# Designing a nanobody against a PqqD family protein

The target is a PqqD family protein from Paracoccaceae.

Target sequence: MSYVVSPDCVACDVDGGLAILNLKTNLYFGLDEVGAEVWGLLKEPTSVPELAQSIASNFEVSQAECENDISRLLDEMAQNGLVVRA

Starting nanobody, numbered sequentially along its chain: QVQLQESGGGLVQAGGSLRLSCAASGSISSLSTMGWYRQAPGKQRELVAAISGLGTPRYANSVKGRFTISRDNAANTVYLQMNSLKPEDTAVYYCNVEPALLGGGNPDYWGQGTQVTVSS

This is the structural model for those sequences.
């Protein structure tokens, strides 16, 4: 199952991450360095295993642990309208 | 719930070293940024060092070359090695865990702080 960033959101680079405005809700959000990396990968439909593979190559955690953490982050992002299922 | 506990503070003479540790209880996302802030009497809390979930460290200019941040994700612990300490490094040092998504309902987590005192 893949996710993609919501077309209702705009993002702006900030020092060390992203600022995101959800145009539908007019709420602002911040993503740190890792969240910004996830956002960038989700500009195209991408699955959790694919995200974990890309992200896990940059730090010392298992693929399974990375998938769990990414799934939790995506759930939070989806609850706030930042990503949608593709 | 995450609880953060700092340790390793104390009194040290200028030029000395200390190593701070911060252990988290509860589940910490490997994606979180962990860091150290400090607050001297009468001053605002300031960033000392942070390390992202990708392992990228950042340092305040005042500590570059003297302090090193590291993390152990298996132990849910972040460390601050402080070398060549100066009296101006005297402060309460606070551990911080920042979620990857700010504004989404998960707050920052803060420790209670550990005192570092550098005598001249």

All structures and outcomes here are computed predictions, untested by experiment.

## 1. L31→Y and L101→R

Problem: The starting nanobody is the first template. Its L31 contacts target V34, F59, D69, I70 and L73, and its L101 contacts target F29, L31, E76, M77 and L82. Do L31→Y and L101→R enhance binding?

Solution: No, predicted binding is greatly diminished, and the template stays. No reliable complex emerges. Extra bulk or charge may disrupt these mostly hydrophobic patches, but the two effects cannot be separated.

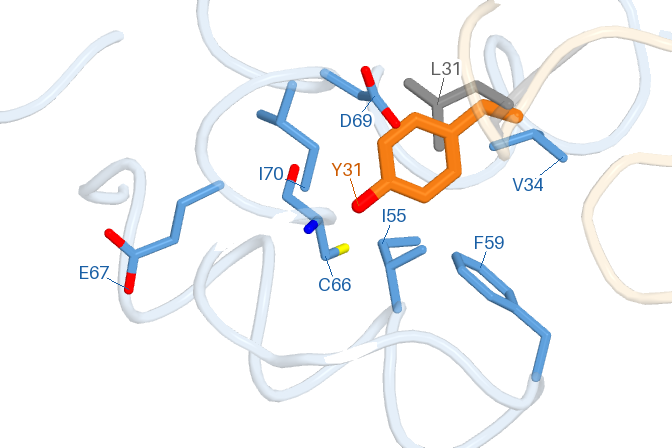
L31→Y overlaid on the template's pose near target V34, F59 and I70, with the old side chain gray, the new orange and target residues blue. Dashes in these pictures mark polar contacts in a single prediction; the text goes by what most predictions agree on, which may be fewer bonds.

## 2. S27→L and G104→L

Problem: Binder S27 grazes target R72, and binder G104 grazes target F29, E76 and N80. Can S27→L and G104→L be ordered without fear of losing binding?

Solution: No, binding is expected to drop, so neither is kept. L104 reaches target L27, while binder L54 loses target N58. These shifts do not clearly explain the decline.

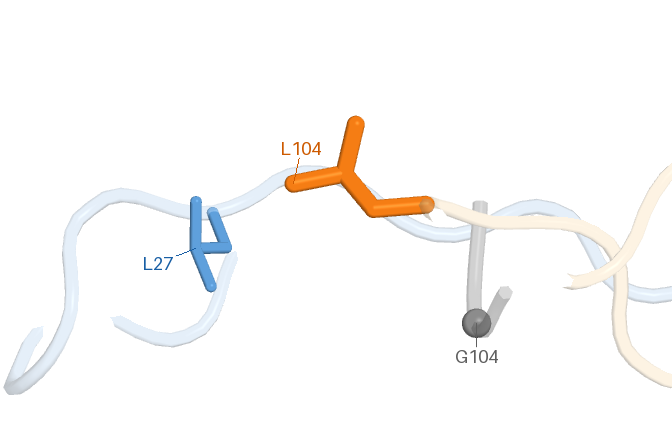
G104→L beside target L27, with the template overlaid on the new pose.

## 3. L101→G

Problem: Binder L101, in CDR3, rests against target F29, L31, E76, M77 and L82. Does L101→G damage binding?

Solution: It does; predicted binding suffers severely, and leucine stays. The nanobody can no longer be placed with confidence. Since only this side chain is removed, it probably serves as a hydrophobic anchor.

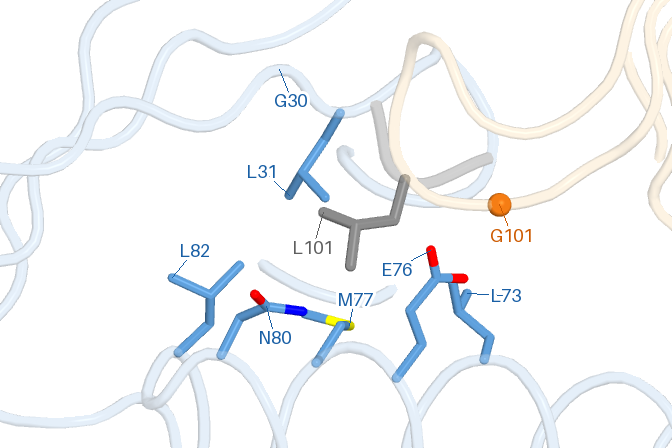
L101→G among target L31, L73, E76, M77 and L82.

## 4. S29→L

Problem: Binder S29, in CDR1, brushes target D69. Would S29→L help or hurt the interaction?

Solution: Neither, really, in the prediction, so the template stands. L29 lies against target D69 and R72, but binder L31 loses target I70 and L73, and binder L54 loses target N58. The gains and losses may cancel.

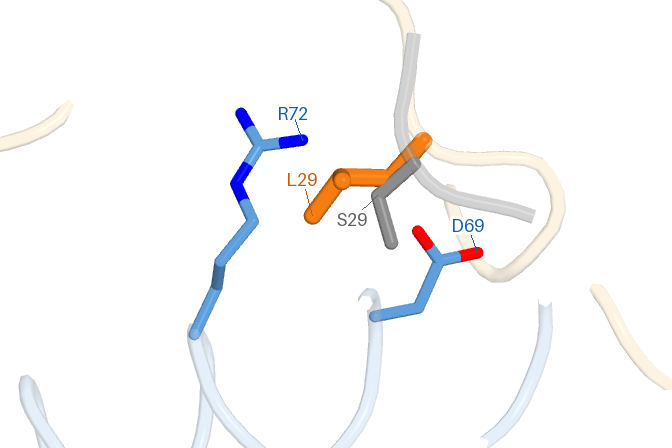
S29→L beside target D69 and R72.

## 5. P57→A and L102→R

Problem: Binder P57, in CDR2, has no lasting target contact. Binder L102 rests on target G30, their backbones hydrogen bonded. Do P57→A and L102→R compromise binding relative to the template?

Solution: No, the design is predicted to match it, and is not adopted. R102 keeps the same contacts, plausibly because backbone pairing depends little on the side chain. Binder L31 and L54 lose target L73 and N58, respectively.

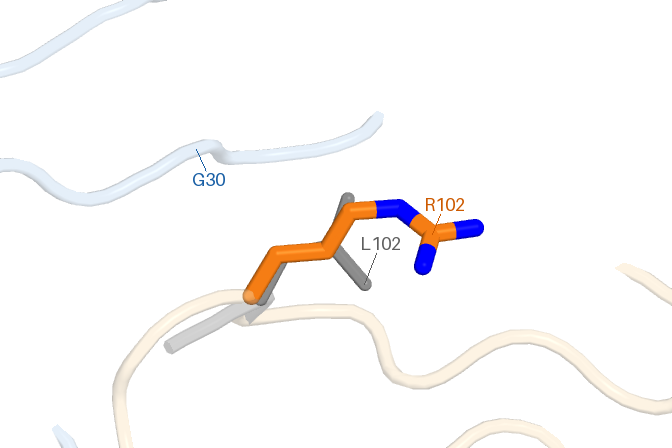
L102→R beside target G30.

## 6. G53→S and G104→H

Problem: Binder G53, in CDR2, skims target V34 and F59, while binder G104 skims target F29, E76 and N80. Is binding enhanced by G53→S with G104→H?

Solution: No, computed binding is essentially unaltered, and both glycines stay. S53 hydrogen bonds to target D32, and H104 meets target L27 and F29. Losses may offset this: binder A100 releases target D32 and L73, and binder N106 loses its bond to target E76.

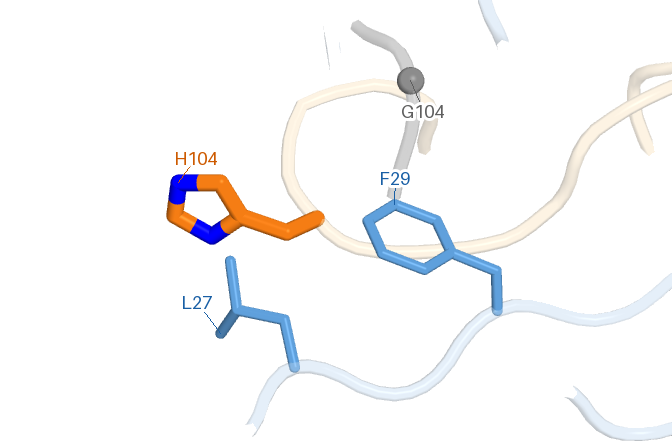
G104→H near target L27 and F29, with the template overlaid on the new pose.

## 7. G53→D and G104→M

Problem: The same glycines lie near target V34 and F59, and F29, E76 and N80, respectively. Can G53→D and G104→M be ordered without risking binding?

Solution: No, predicted binding falls sharply, with no dependable pose, and both are discarded. Aspartate may be poorly suited to a hydrophobic spot near the acidic target D32, though methionine could also contribute.

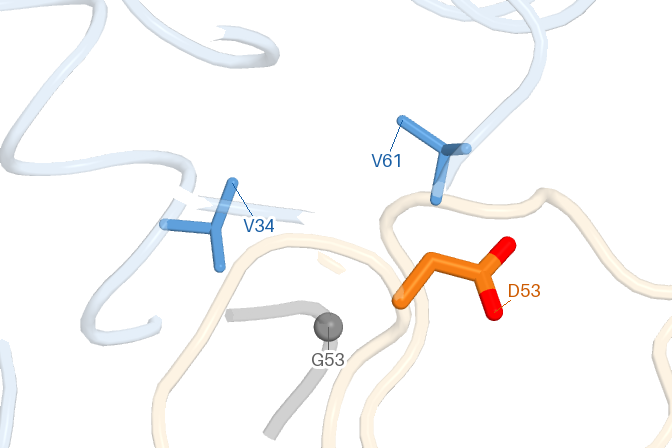
G53→D near target V34 and V61.

## 8. S52→N

Problem: Binder S52 touches and hydrogen bonds to target E33. Does S52→N damage binding?

Solution: It doesn't; modelled binding is stable, though serine is retained. N52 still bonds to target E33, while binder L54 loses its packing there and binder T56 its bond. Either small hydrogen bond donor seems adequate for this carboxylate.

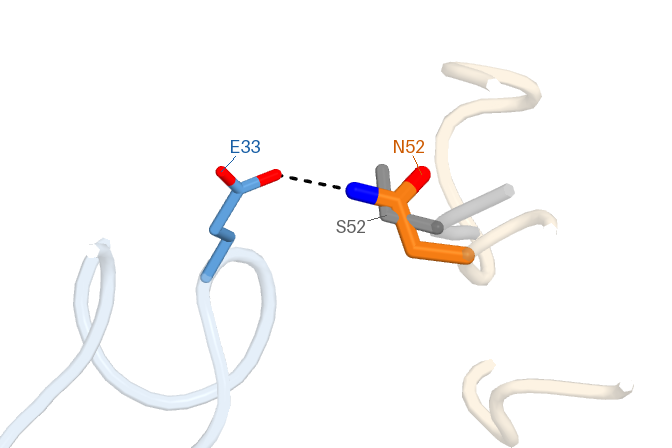
S52→N beside target E33.

## 9. S30→I

Problem: Binder S30, in CDR1, hydrogen bonds to target D69 through both backbone and side chain. Would S30→I help or hurt?

Solution: It is predicted to help, and this design becomes the template. I30 keeps the backbone bond and nestles against target F59, V61, C66 and D69. Covering this largely nonpolar patch apparently outweighs losing the hydroxyl's bond, along with binder A100's hold on target D32 and L73.

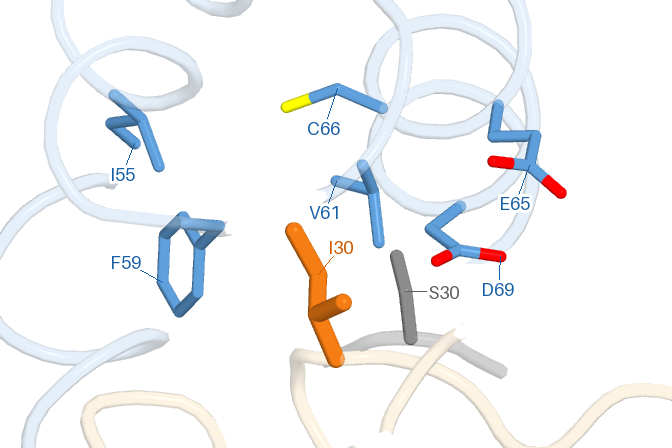
S30→I among target F59, V61, C66 and D69.

## 10. A100→T

Problem: Binder A100, in CDR3, now only grazes target G30, L31 and L73. Does A100→T compromise binding relative to the template?

Solution: Yes, it compromises predicted binding, so alanine stays. T100 makes only glancing contact with those residues and target D32 and E76, while binder L31 gains packing against target F59. The contacts do not explain the loss.

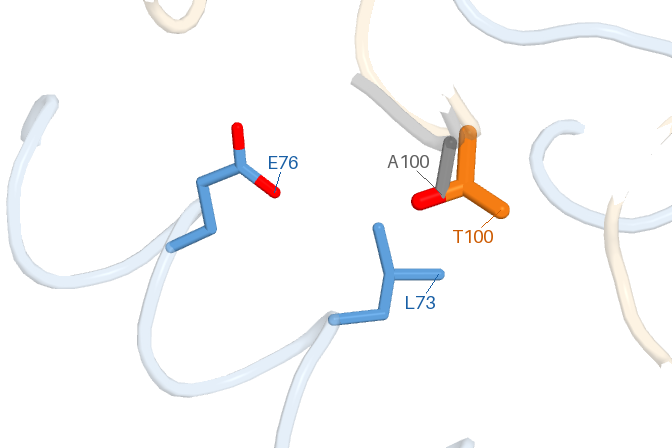
A100→T near target L73 and E76.

## 11. L54→F

Problem: Binder L54, in CDR2, lies against target E33, V34, N58 and F59. Is binding enhanced by L54→F?

Solution: Yes, predicted binding is enhanced, and F54 joins I30 in the template. The ring keeps those partners and adds target E37 and I55, probably filling the space between helices more fully. Binder T33 gains a backbone bond to target D32, although binder D72 approaches the like-charged target E60.

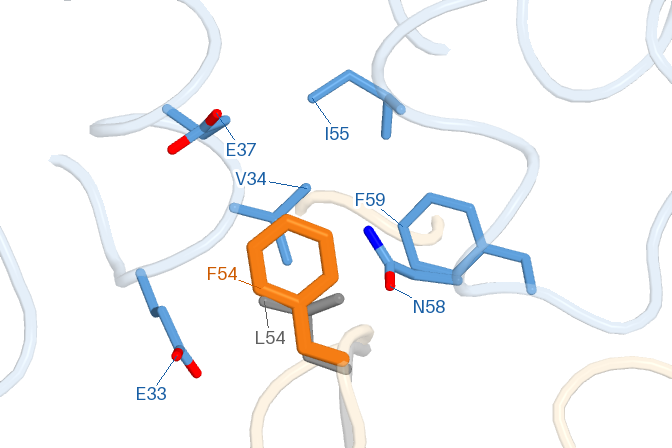
L54→F among target E33, V34, E37, I55, N58 and F59.

## 12. A100→T and L102→S

Problem: Binder A100 brushes target G30, L31 and L73, and binder L102 packs and pairs backbones with target G30. Can A100→T and L102→S be ordered without losing binding?

Solution: Yes, binding is expected to hold steady; the template is unchanged. T100 pairs backbones with target D32 and touches it and target L73, which binder L31 releases. S102 keeps the backbone pairing and trades packing for another bond to target G30. Threonine's effect seems to depend on context, since positions 54 and 102 both differ from design 10.

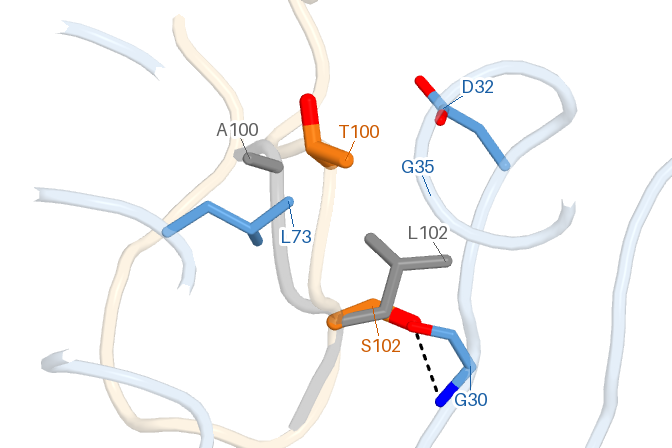
A100→T and L102→S near target G30, D32 and L73.

## 13. R58→W

Problem: Binder R58, in CDR2, scarcely reaches target D15. Does R58→W damage binding?

Solution: It doesn't; computed binding is stable, and arginine remains. W58 has equally faint contact with target D15, suggesting that this position is peripheral.

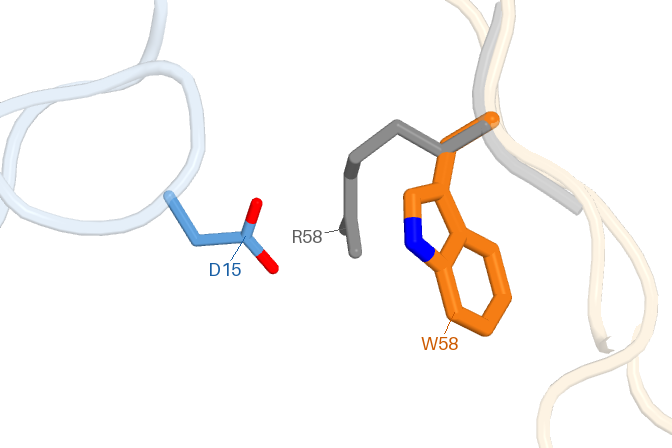
R58→W near target D15.

## 14. L102→S and G104→P

Problem: Binder L102 rests on and bonds to target G30, while binder G104 skims target F29, E76 and N80. Would L102→S with G104→P help or hurt?

Solution: Neither, by prediction, and the template stands. S102 bonds to target G30 as in design 12, P104 meets target L27 and F29, and binder A100 regains target D32 and L73. These added contacts bring no evident benefit.

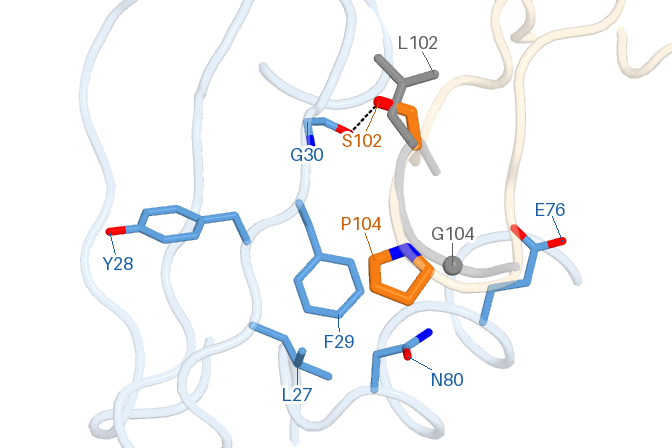
L102→S and G104→P near target L27, F29 and G30.

## 15. I30→S

Problem: Binder I30 contacts target F59, V61, C66 and D69. Does the reversion I30→S compromise binding relative to the template?

Solution: Yes, modelled binding is compromised, so isoleucine stays. S30 recovers its side-chain bond to target D69 but packs only against target V61. Binder L31 regains target F59, and binder A100 regains target D32 and L73, yet isoleucine's nonpolar bulk appears to be worth more.

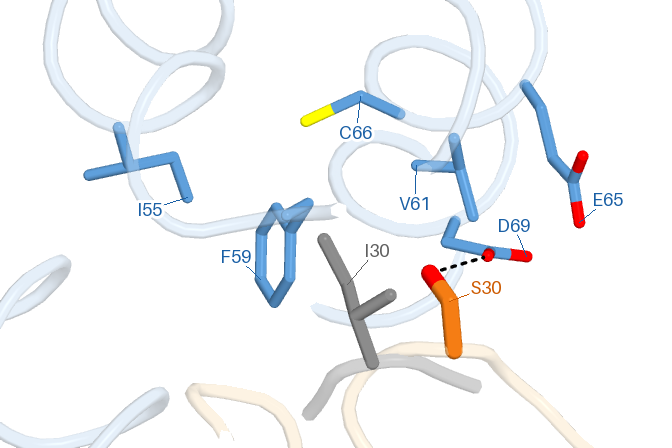
I30→S among target F59, V61, C66 and D69.

## 16. L102→R and G104→A

Problem: Binder L102 pairs with the target strand at G30, and binder G104 lightly touches target F29, E76 and N80. Is binding enhanced by L102→R with G104→A?

Solution: Yes, it is predicted to be enhanced, and both replacements enter the template. R102 keeps its hold on target G30, and also lies against target L31 and bonds to its backbone. A104 rests on target F29. Together they may secure CDR3 along the strand, but neither is tested alone, and R102 brings no gain in design 5.

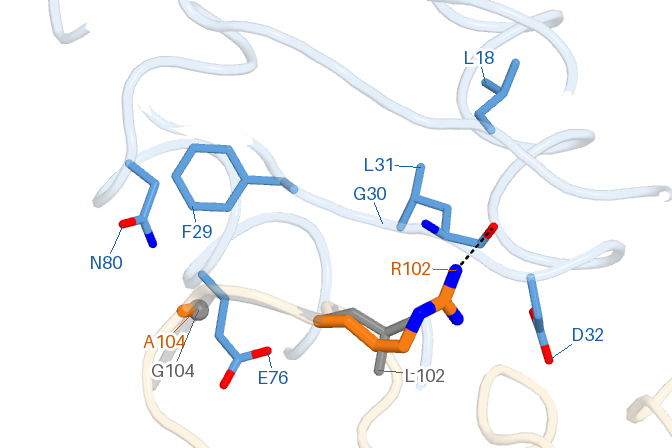
L102→R and G104→A near target F29, G30, L31 and D32.

## 17. I30→S and F54→L

Problem: Binder I30 covers target F59, V61, C66 and D69, and binder F54 covers target E33, V34, E37, I55, N58 and F59. Can I30→S and F54→L be ordered without worry about binding?

Solution: No, binding is expected to drop steeply, and the template stays. S30 offers only hydrogen bonds to target D69, and L54 misses target E37 and N58. Binder L31, T33 and R102 also lose contacts. The fall exceeds that of design 15, suggesting that both larger side chains matter.

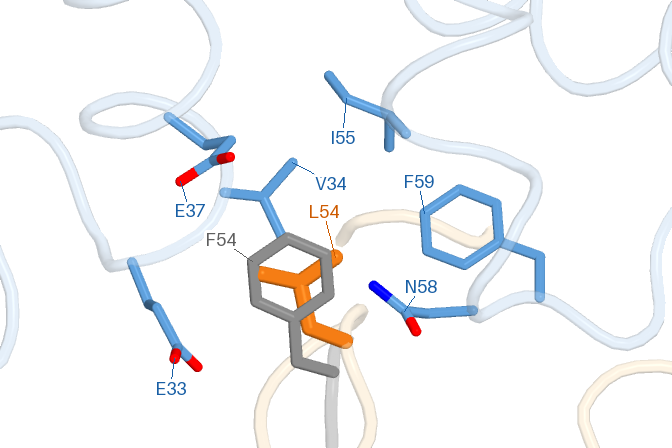
F54→L among target E33, V34, E37, I55, N58 and F59.

## 18. G53→L and A100→F

Problem: Binder G53 grazes target V34 and F59, and binder A100 grazes target G30, L31 and L73. Do G53→L and A100→F damage binding?

Solution: They do; predicted binding suffers greatly, and neither is kept. L53 meets target F59, and F100 meets target V34, G35 and L73. However, binder I30 loses packing against target F59 and D69, and binder T33 loses its backbone bond to target D32. Bulk at either position may displace more useful contacts.

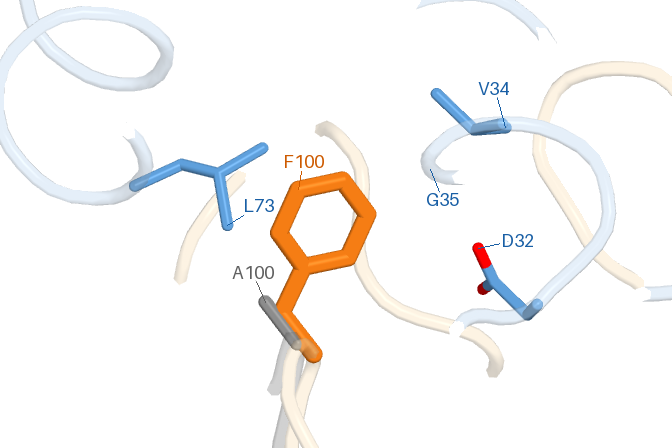
A100→F near target D32, V34, G35 and L73.

## What the target wants

The best design overall is design 16, carrying S30→I, L54→F, L102→R and G104→A. It is predicted to bind far better than the starting nanobody, with a confidently modelled interface.

Final sequence: QVQLQESGGGLVQAGGSLRLSCAASGSISILSTMGWYRQAPGKQRELVAAISGFGTPRYANSVKGRFTISRDNAANTVYLQMNSLKPEDTAVYYCNVEPALRGAGNPDYWGQGTQVTVSS

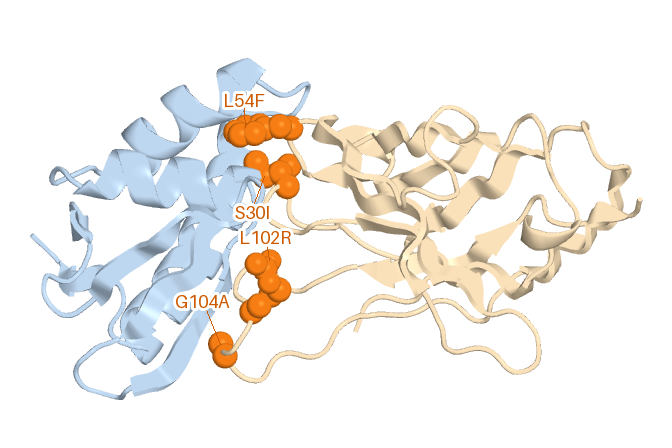
The final complex, with the target pale blue, the binder pale orange and side chains that differ from the start as orange spheres.

The predictions favor a hydrophobic anchor in each binding loop: isoleucine at binder position 30 against target F59, V61 and C66, phenylalanine at 54 against target V34, I55 and F59, and leucine at 101 against target F29, L31, M77 and L82. Binder L31 adds packing on target V34, I70 and L73, though it is never replaced alone.

Polar contacts surround these anchors. Binder T33 bonds to target D32, binder S52 and T56 to target E33, and binder N106 to target E76. Binder position 102 pairs backbones with target G30 as leucine, serine or arginine, and the favored combination is arginine there with alanine at 104.

The predictions disfavor stripping the side chain from binder L101 or returning position 30 to serine. They also argue for keeping binder positions 53 and 100 small, and against tyrosine at 31 or arginine at 101, although that evidence comes mostly from paired replacements.